Editing a helical minibinder against a DUF4154 domain-containing protein

A phenylalanine near the target's N-terminus stood out in this site, with side chains from both the first and third helices of the starting binder gathered around it. The target was a DUF4154 domain-containing protein from Bacteroidota, and the binder had 83 residues. None of these binders was made or assayed, so all structures and binding effects here are computed predictions.

Target sequence: MKMFKALAVAALLISGSTYAQERSVEEVYSMMVFNFTKYVQWPDHAGSGEFVIGVVGNADIYNTLNGWYGGKPRGTKTYVIKKFANASEVTDCHVLFIDKSKSSEFEAANNKVKGKGTLVITDKNGLGEKGSGINFKMVDNKLKFELNQKAIEASNLKVSGALSSMAILI

Starting binder: SSEDEEELEELEAELIELLEEYDEAIESGDEEKAEEVKMKIYEVIWRIIIVMVNLIVAGSKEWQPKISRLIDFILPTFPALEQ

Predicted complex (target, then binder):
Amino acid sequence: MKMFKALAVAALLISGSTYAQERSVEEVYSMMVFNFTKYVQWPDHAGSGEFVIGVVGNADIYNTLNGWYGGKPRGTKTYVIKKFANASEVTDCHVLFIDKSKSSEFEAANNKVKGKGTLVITDKNGLGEKGSGINFKMVDNKLKFELNQKAIEASNLKVSGALSSMAILI
Amino acid sequence: SSEDEEELEELEAELIELLEEYDEAIESGDEEKAEEVKMKIYEVIWRIIIVMVNLIVAGSKEWQPKISRLIDFILPTFPALEQ
């Protein structure tokens, strides 16, 4: 049961003379999207089935999430990652991440999941005010996020105090 | 920047300490402590992610090896914590 000590030591020791691999913000966004799910409780959290994370318009975020988390357990549920090319392909999901490149389709995508227990996550100034539950933004070159309390409540989602304390509340 | 570098190192050290605490709580069967420590781990990971984003956006190449190793460490840690 000392799994994490071995992982931590291995991570620190492996790095000797290997070449650095460039990383993109998309891979880090994948980790943020997944981490948000730890602070949010869905109306169907006790049931079995699929916990669906939908990604609109970003193959790299989809591939990262699906590669690490697809098929993994979430309590009595199983993570399923879905890729949507655009808003018209959106189906019901627990999380809907809308890539910045698809921000013009926000209203269409949001309308498909509005009120259905979906956490909508976006990355474009103004979309928090327009009803996205979580919206990433840069403030003075630091990454922050907006939390739209009305949208969260309208979707019957519960957000921990820890997440709220880190957010820009709108 | 050197401030972001220092912050990232401090957060990495804190993450290692919390992972050790988590292992100890699991070994002792203290489920309440394990859950408490797990939530602290998620908070530290969040802070690490923010610093990494800031370094990537700033185009800092000197931190790419550390960033890559942290990403490779963090990604499997999430499913392991849910076991």

That phenylalanine was Phe4. Elsewhere, binder helix 2 lay across a hydrophobic patch of the target that included Val28, Met31, Met32 and Leu143, while helix 3 ran past the target loop holding Glu22 and Arg23.

Step 1. Relative to the starting design, Asp72Asn/Phe73Met seemed to leave predicted complex formation unaffected. In binder helix 3, Asn72 replaced a salt bridge to target Arg23 with a hydrogen bond and also touched Ala11. Met73 kept target Ala8 but lost the ring's contacts with Leu7 and Ala11. Binder Arg69 picked up target Leu12, so small gains may have offset the losses. The pair was not kept.

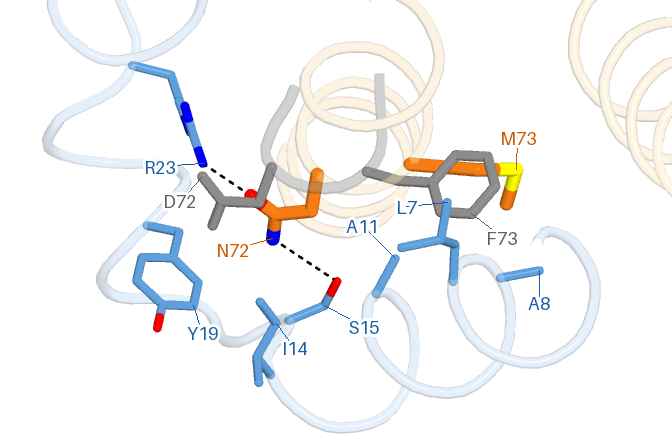
Asp72Asn/Phe73Met near target Leu7, Ala8, Ala11 and Arg23, with old side chains in gray, new ones in orange and target residues in blue. Only one of the repeated predictions is pictured each time, with dashes for its possible hydrogen bonds; the text follows the consensus of the predictions, so the two can differ.

Step 2. The model said Arg69Trp/Glu82Ala weakened the interface, and the pair was dropped. Trp69, in binder helix 3, rested on target Ala11 and Ser15, which the arginine had only grazed. Near the binder's C-terminus, Ala82 gave up a salt bridge to target Lys38 and a hydrogen bond to Tyr79. Losing those polar links is a plausible cause, though neither edit was tried alone.

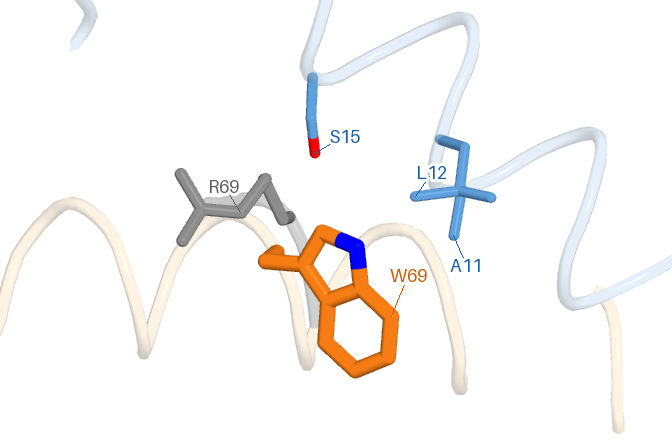
Arg69Trp beside target Ala11, Leu12 and Ser15.

Step 3. When Ile49Asn was introduced into the starting design, predicted binding improved greatly, making this the best design so far. The helix 2 residue lay against target Val28, Met31 and Met32 both before and after, and binder Met52 gained a contact with Val28. A polar amide is a surprising fit for such greasy neighbors, and the contacts do not explain the size of the gain. Removing the beta-branched side chain may have let the helix settle differently.

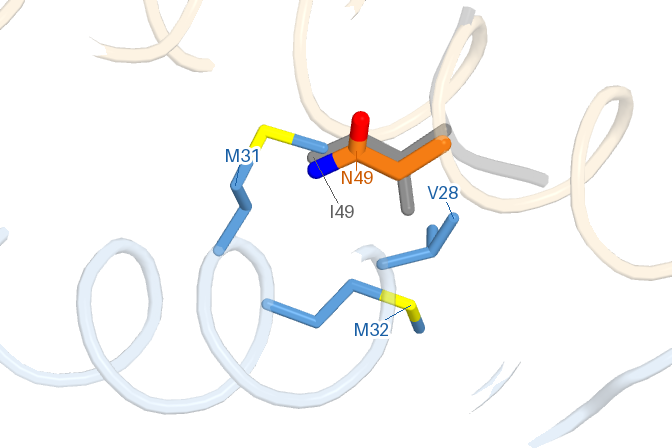
Ile49Asn against target Val28, Met31 and Met32.

Step 4. Relative to the best design so far, Pro76Glu/Thr77Val seemed to favor complex formation in the model, and both edits were carried forward. In binder helix 3, Glu76 lost the proline's contact with target Trp68, but binder Ile71 took up that ring. Val77 reached target Phe4, where the threonine had made no lasting contact. Swapping a hydroxyl for a methyl suits an aromatic neighbor, and removing a proline can regularize a helix, so either edit could have been responsible.

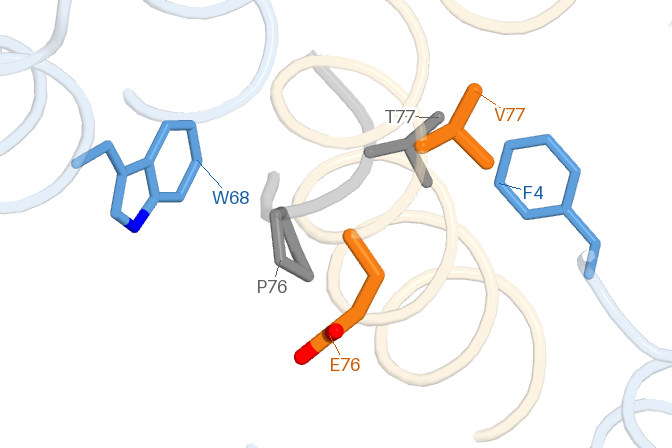
Pro76Glu/Thr77Val with target Phe4 and Trp68.

Step 5. The model said Ile45Ser/Leu81Met weakened the interface, so neither edit was retained. Position 45, in binder helix 2, only brushed target Asn35 with either side chain. Met81, late in helix 3, lost the leucine's packing on target Phe4, and binder Tyr42 and Ser68 lost hydrogen bonds to target Asn35 and Gln21, respectively. Less cover for Phe4 could explain the decline, but so could serine's poorer support of the helix.

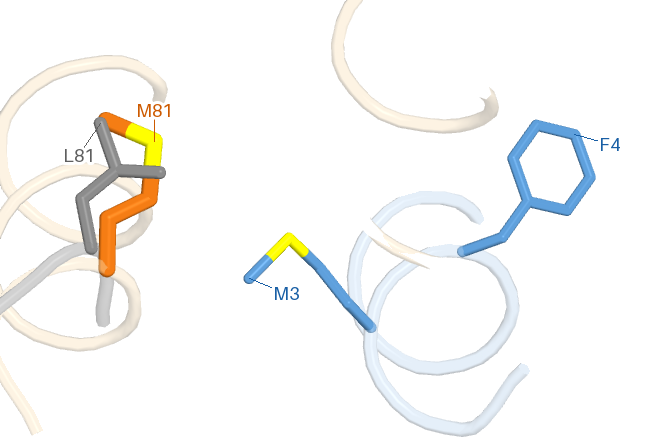
Leu81Met near target Met3 and Phe4.

Step 6. When Glu43Gln was introduced into the best design so far, predicted binding held steady. This helix 2 residue kept its backbone hydrogen bond to target Tyr39 and its contact with Met166, and the amide added hydrogen bonds to Ser165 and the Ala162 backbone. Such bonds may do little more than replace those made with water. Glu43 stayed.

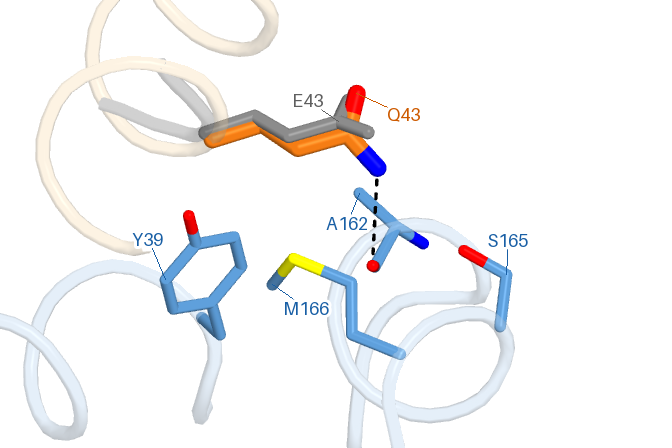
Glu43Gln among target Tyr39, Ala162, Ser165 and Met166.

Step 7. Ile26Met seemed to leave predicted complex formation unchanged and was not adopted. Neither side chain at this helix 1 position held a persistent contact with the target, so exchanging one hydrophobic residue for another presumably had little to act on.

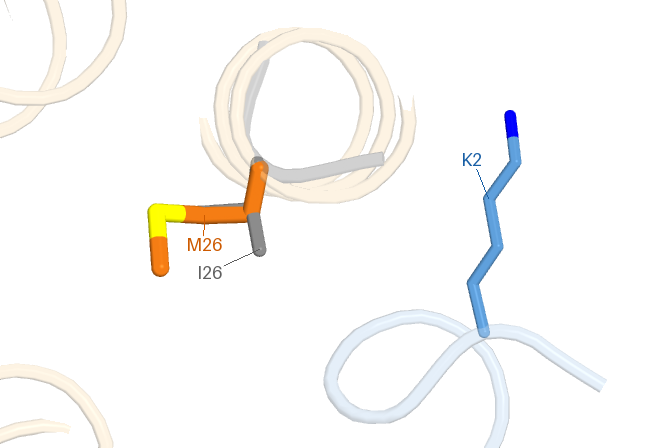
Ile26Met with target Lys2.

Step 8. The model said Trp46Leu strengthened the interface, and it joined the best design so far. From binder helix 2, leucine reached the same target residues as the tryptophan: Met32, Phe36, Phe145 and Met166. Farther along that helix, Val53 gained target Val25. The pocket apparently needed hydrophobic character without the bulk of an indole, and the smaller residue may have let the helix seat more snugly.

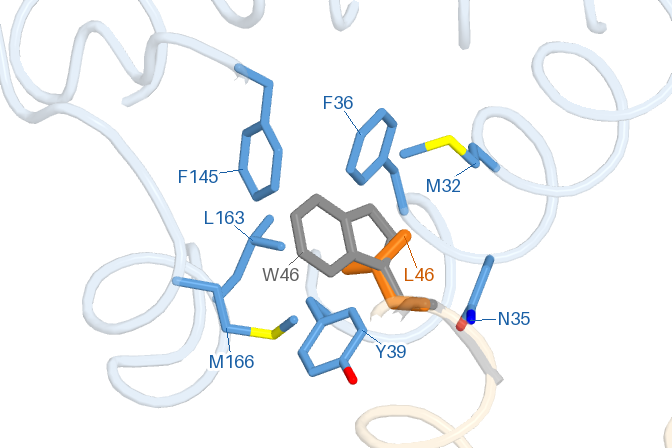
Trp46Leu among target Met32, Phe36, Phe145 and Met166.

Step 9. When Ser68Pro was introduced, predicted binding declined sharply, and the edit was discarded. In binder helix 3, the serine had hydrogen-bonded to target Arg23 and the backbone of Gln21, whereas proline scarcely reached Gln21. The salt bridge from binder Lys61 to target Glu22 went too. Proline has no hydroxyl and tends to distort a helix, which probably loosened the grip on this whole loop.

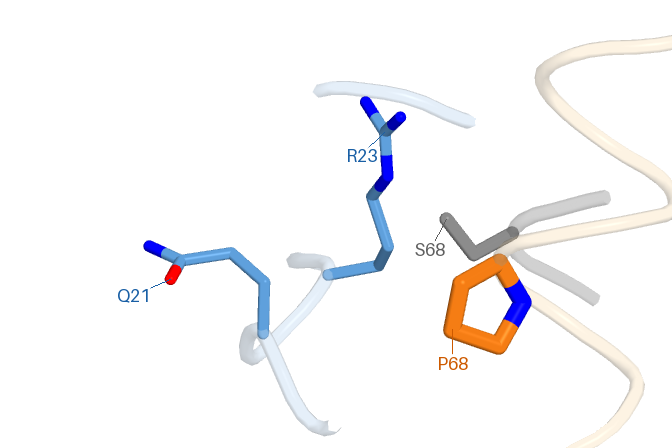
Ser68Pro beside target Gln21 and Arg23.

Step 10. Relative to the best design so far, Tyr22Leu seemed to make no difference to predicted complex formation. Both residues packed from binder helix 1 onto target Phe4, suggesting that a nonpolar surface was enough and ring-to-ring contact was optional. Tyr22 remained.

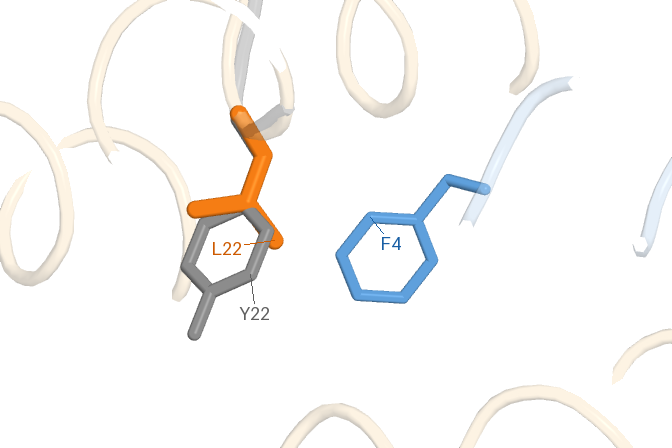
Tyr22Leu against target Phe4.

Step 11. The model said Phe78Tyr left the interface about as strong as before. The ring in binder helix 3 stayed on target Phe34 but lost its contact with Asn35. The added hydroxyl found no hydrogen-bond partner on the target and appeared merely tolerated, so Phe78 was retained.

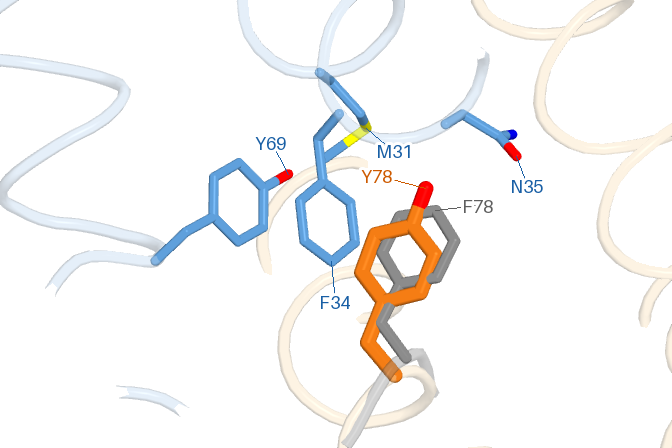
Phe78Tyr near target Phe34 and Asn35.

Step 12. When Ser68Arg was introduced, predicted binding declined, and the serine stayed. Arginine formed a salt bridge from binder helix 3 to target Glu27 but gave up the hydrogen bonds to Gln21 and Arg23. Binder Lys61 again lost target Glu22, while binder Gln64 and Ile67 lost their hold on Arg23. Together with the proline result, this suggests that a small hydrogen-bonding residue here supports the surrounding contacts, which a new charge pair could not replace.

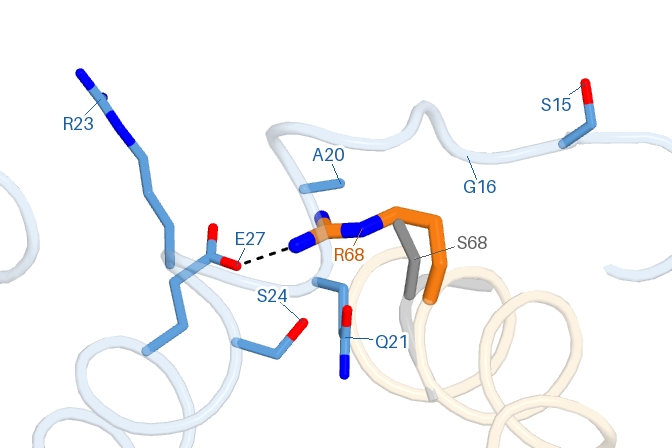
Ser68Arg with target Gln21, Arg23 and Glu27.

Step 13. Glu43His seemed to leave modelled complex formation unaffected and was set aside. Histidine kept the backbone bond to target Tyr39 and the packing on Met166, and added a further hydrogen bond to Tyr39. Its helix 2 neighbor Tyr42, however, lost contact with that residue. As with glutamine, extra hydrogen bonding here brought no net predicted gain.

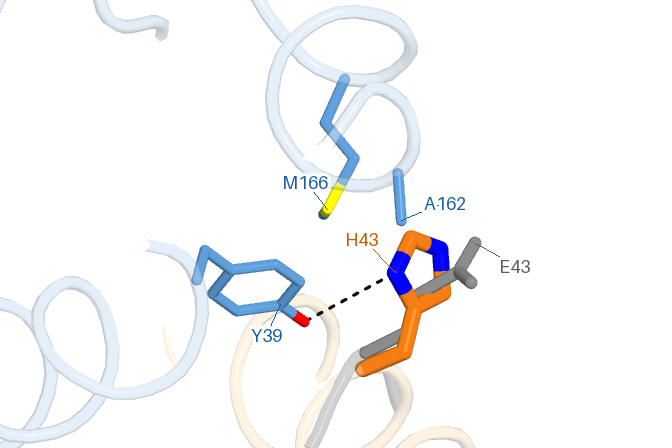
Glu43His among target Tyr39, Ala162 and Met166.

Step 14. The model said Met52Arg/Leu81Val weakened the interface severely, and the pair was rejected. In binder helix 2, Arg52 only skimmed target Val28, where methionine had packed. The binder shifted on the target, and Val81 left Phe4 for the region of target Lys38 to Gln41 and Ser160. Binder Gln64 and Ile67 also came off target Arg23. A charge beside the hydrophobic patch and a shorter residue at 81 are both suspects, and this step could not separate them.

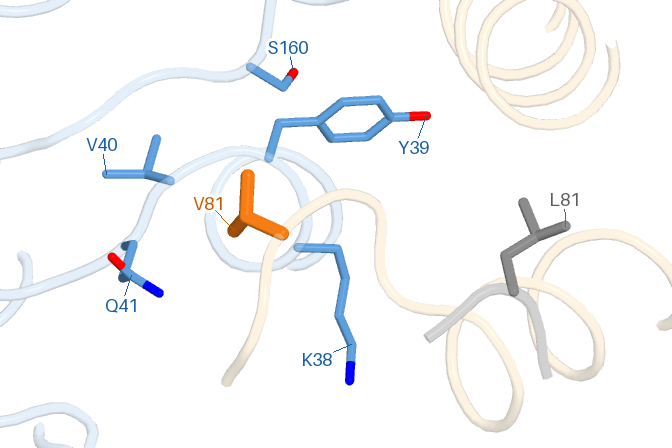
Leu81Val near target Lys38, Tyr39, Val40, Gln41 and Ser160, with the old binder overlaid on the new pose.

Step 15. When Leu19Val/Arg69Phe was introduced, predicted binding held steady, and the pair was not kept. Val19, in binder helix 1, traded target Phe4 for Met3. Phe69, in helix 3, lay on target Ala11 and Ile14, where arginine had hardly engaged the target. The effects may have cancelled, but neither design with an aromatic residue at 69 came out ahead.

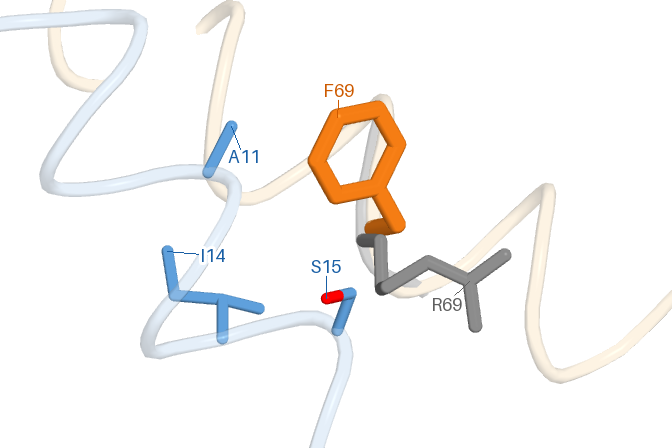
Arg69Phe beside target Ala11, Ile14 and Ser15.

Step 16. Relative to the best design so far, Ala80Arg seemed neutral for predicted complex formation. The helix 3 residue kept target Phe4 and added Met3, probably through the nonpolar stem of the arginine. There was evidently room for a long side chain but little reward, so Ala80 stayed.

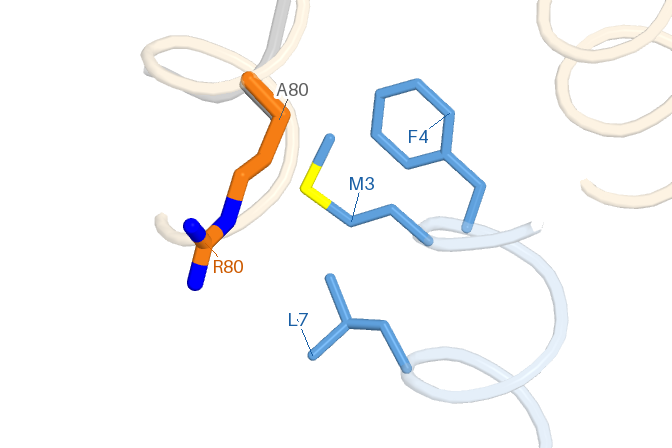
Ala80Arg near target Met3, Phe4 and Leu7.

Step 17. The model said Glu27Trp left the interface intact, and it was not carried forward. The glutamate in binder helix 1 had no stable target contact by this stage, and tryptophan only grazed target Met1. The large ring apparently found too little surface to bury.

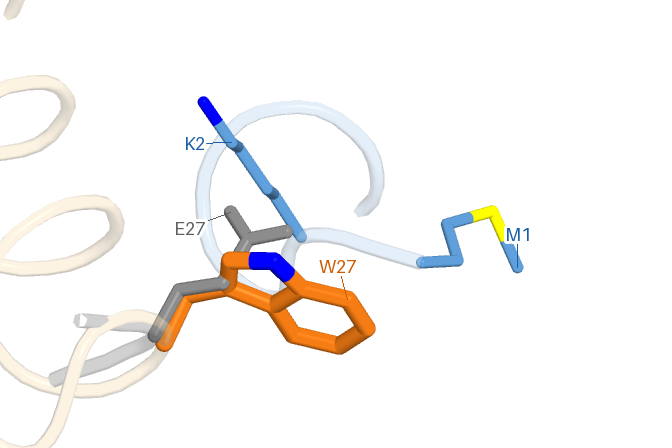
Glu27Trp near target Met1 and Lys2.

The best design overall was the one from step 8, carrying Trp46Leu/Ile49Asn/Pro76Glu/Thr77Val. It was predicted to bind far better than the start, with a confidently modelled interface.

Final binder: SSEDEEELEELEAELIELLEEYDEAIESGDEEKAEEVKMKIYEVILRINIVMVNLIVAGSKEWQPKISRLIDFILEVFPALEQ

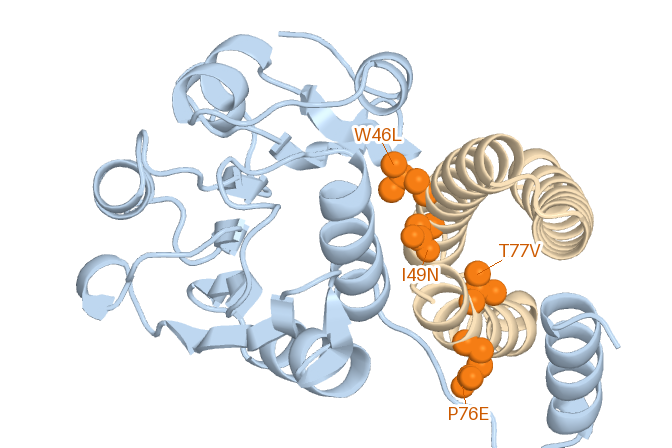
The final complex, with the target in pale blue, the binder in pale orange and side chains that differ from the start as orange spheres.

For this target, the predictions favor a compactly fitted helix 2: leucine over tryptophan at binder position 46, in the Met32, Phe36, Phe145 and Met166 pocket, and asparagine over isoleucine at 49, although the reason for that preference remained unclear. Nonpolar binder residues at 50, 52 and 53 covered target Val28 and Leu143, and binder Asn54 bonded to the Leu143 backbone. At the target's Gln21 to Arg23 loop, the predictions favor the small hydroxyl of binder Ser68, flanked by Lys61, Gln64 and Asp72.

They also favor hydrophobic cover for target Phe4, supplied by binder Leu19, Tyr22, Ala80 and Leu81, along with the Glu76/Val77 pair and an acid at 82 facing target Lys38. The evidence for 19, 52, 76, 77, 81 and 82 came only from paired edits. The changes to avoid, by these predictions, are proline or arginine at binder position 68 and, more tentatively, a charge at 52, a residue at 81 that leaves Phe4, or loss of the acid at 82. Extra hydrogen bonds at 43 and bulkier side chains at 27 or 80 offered no predicted benefit.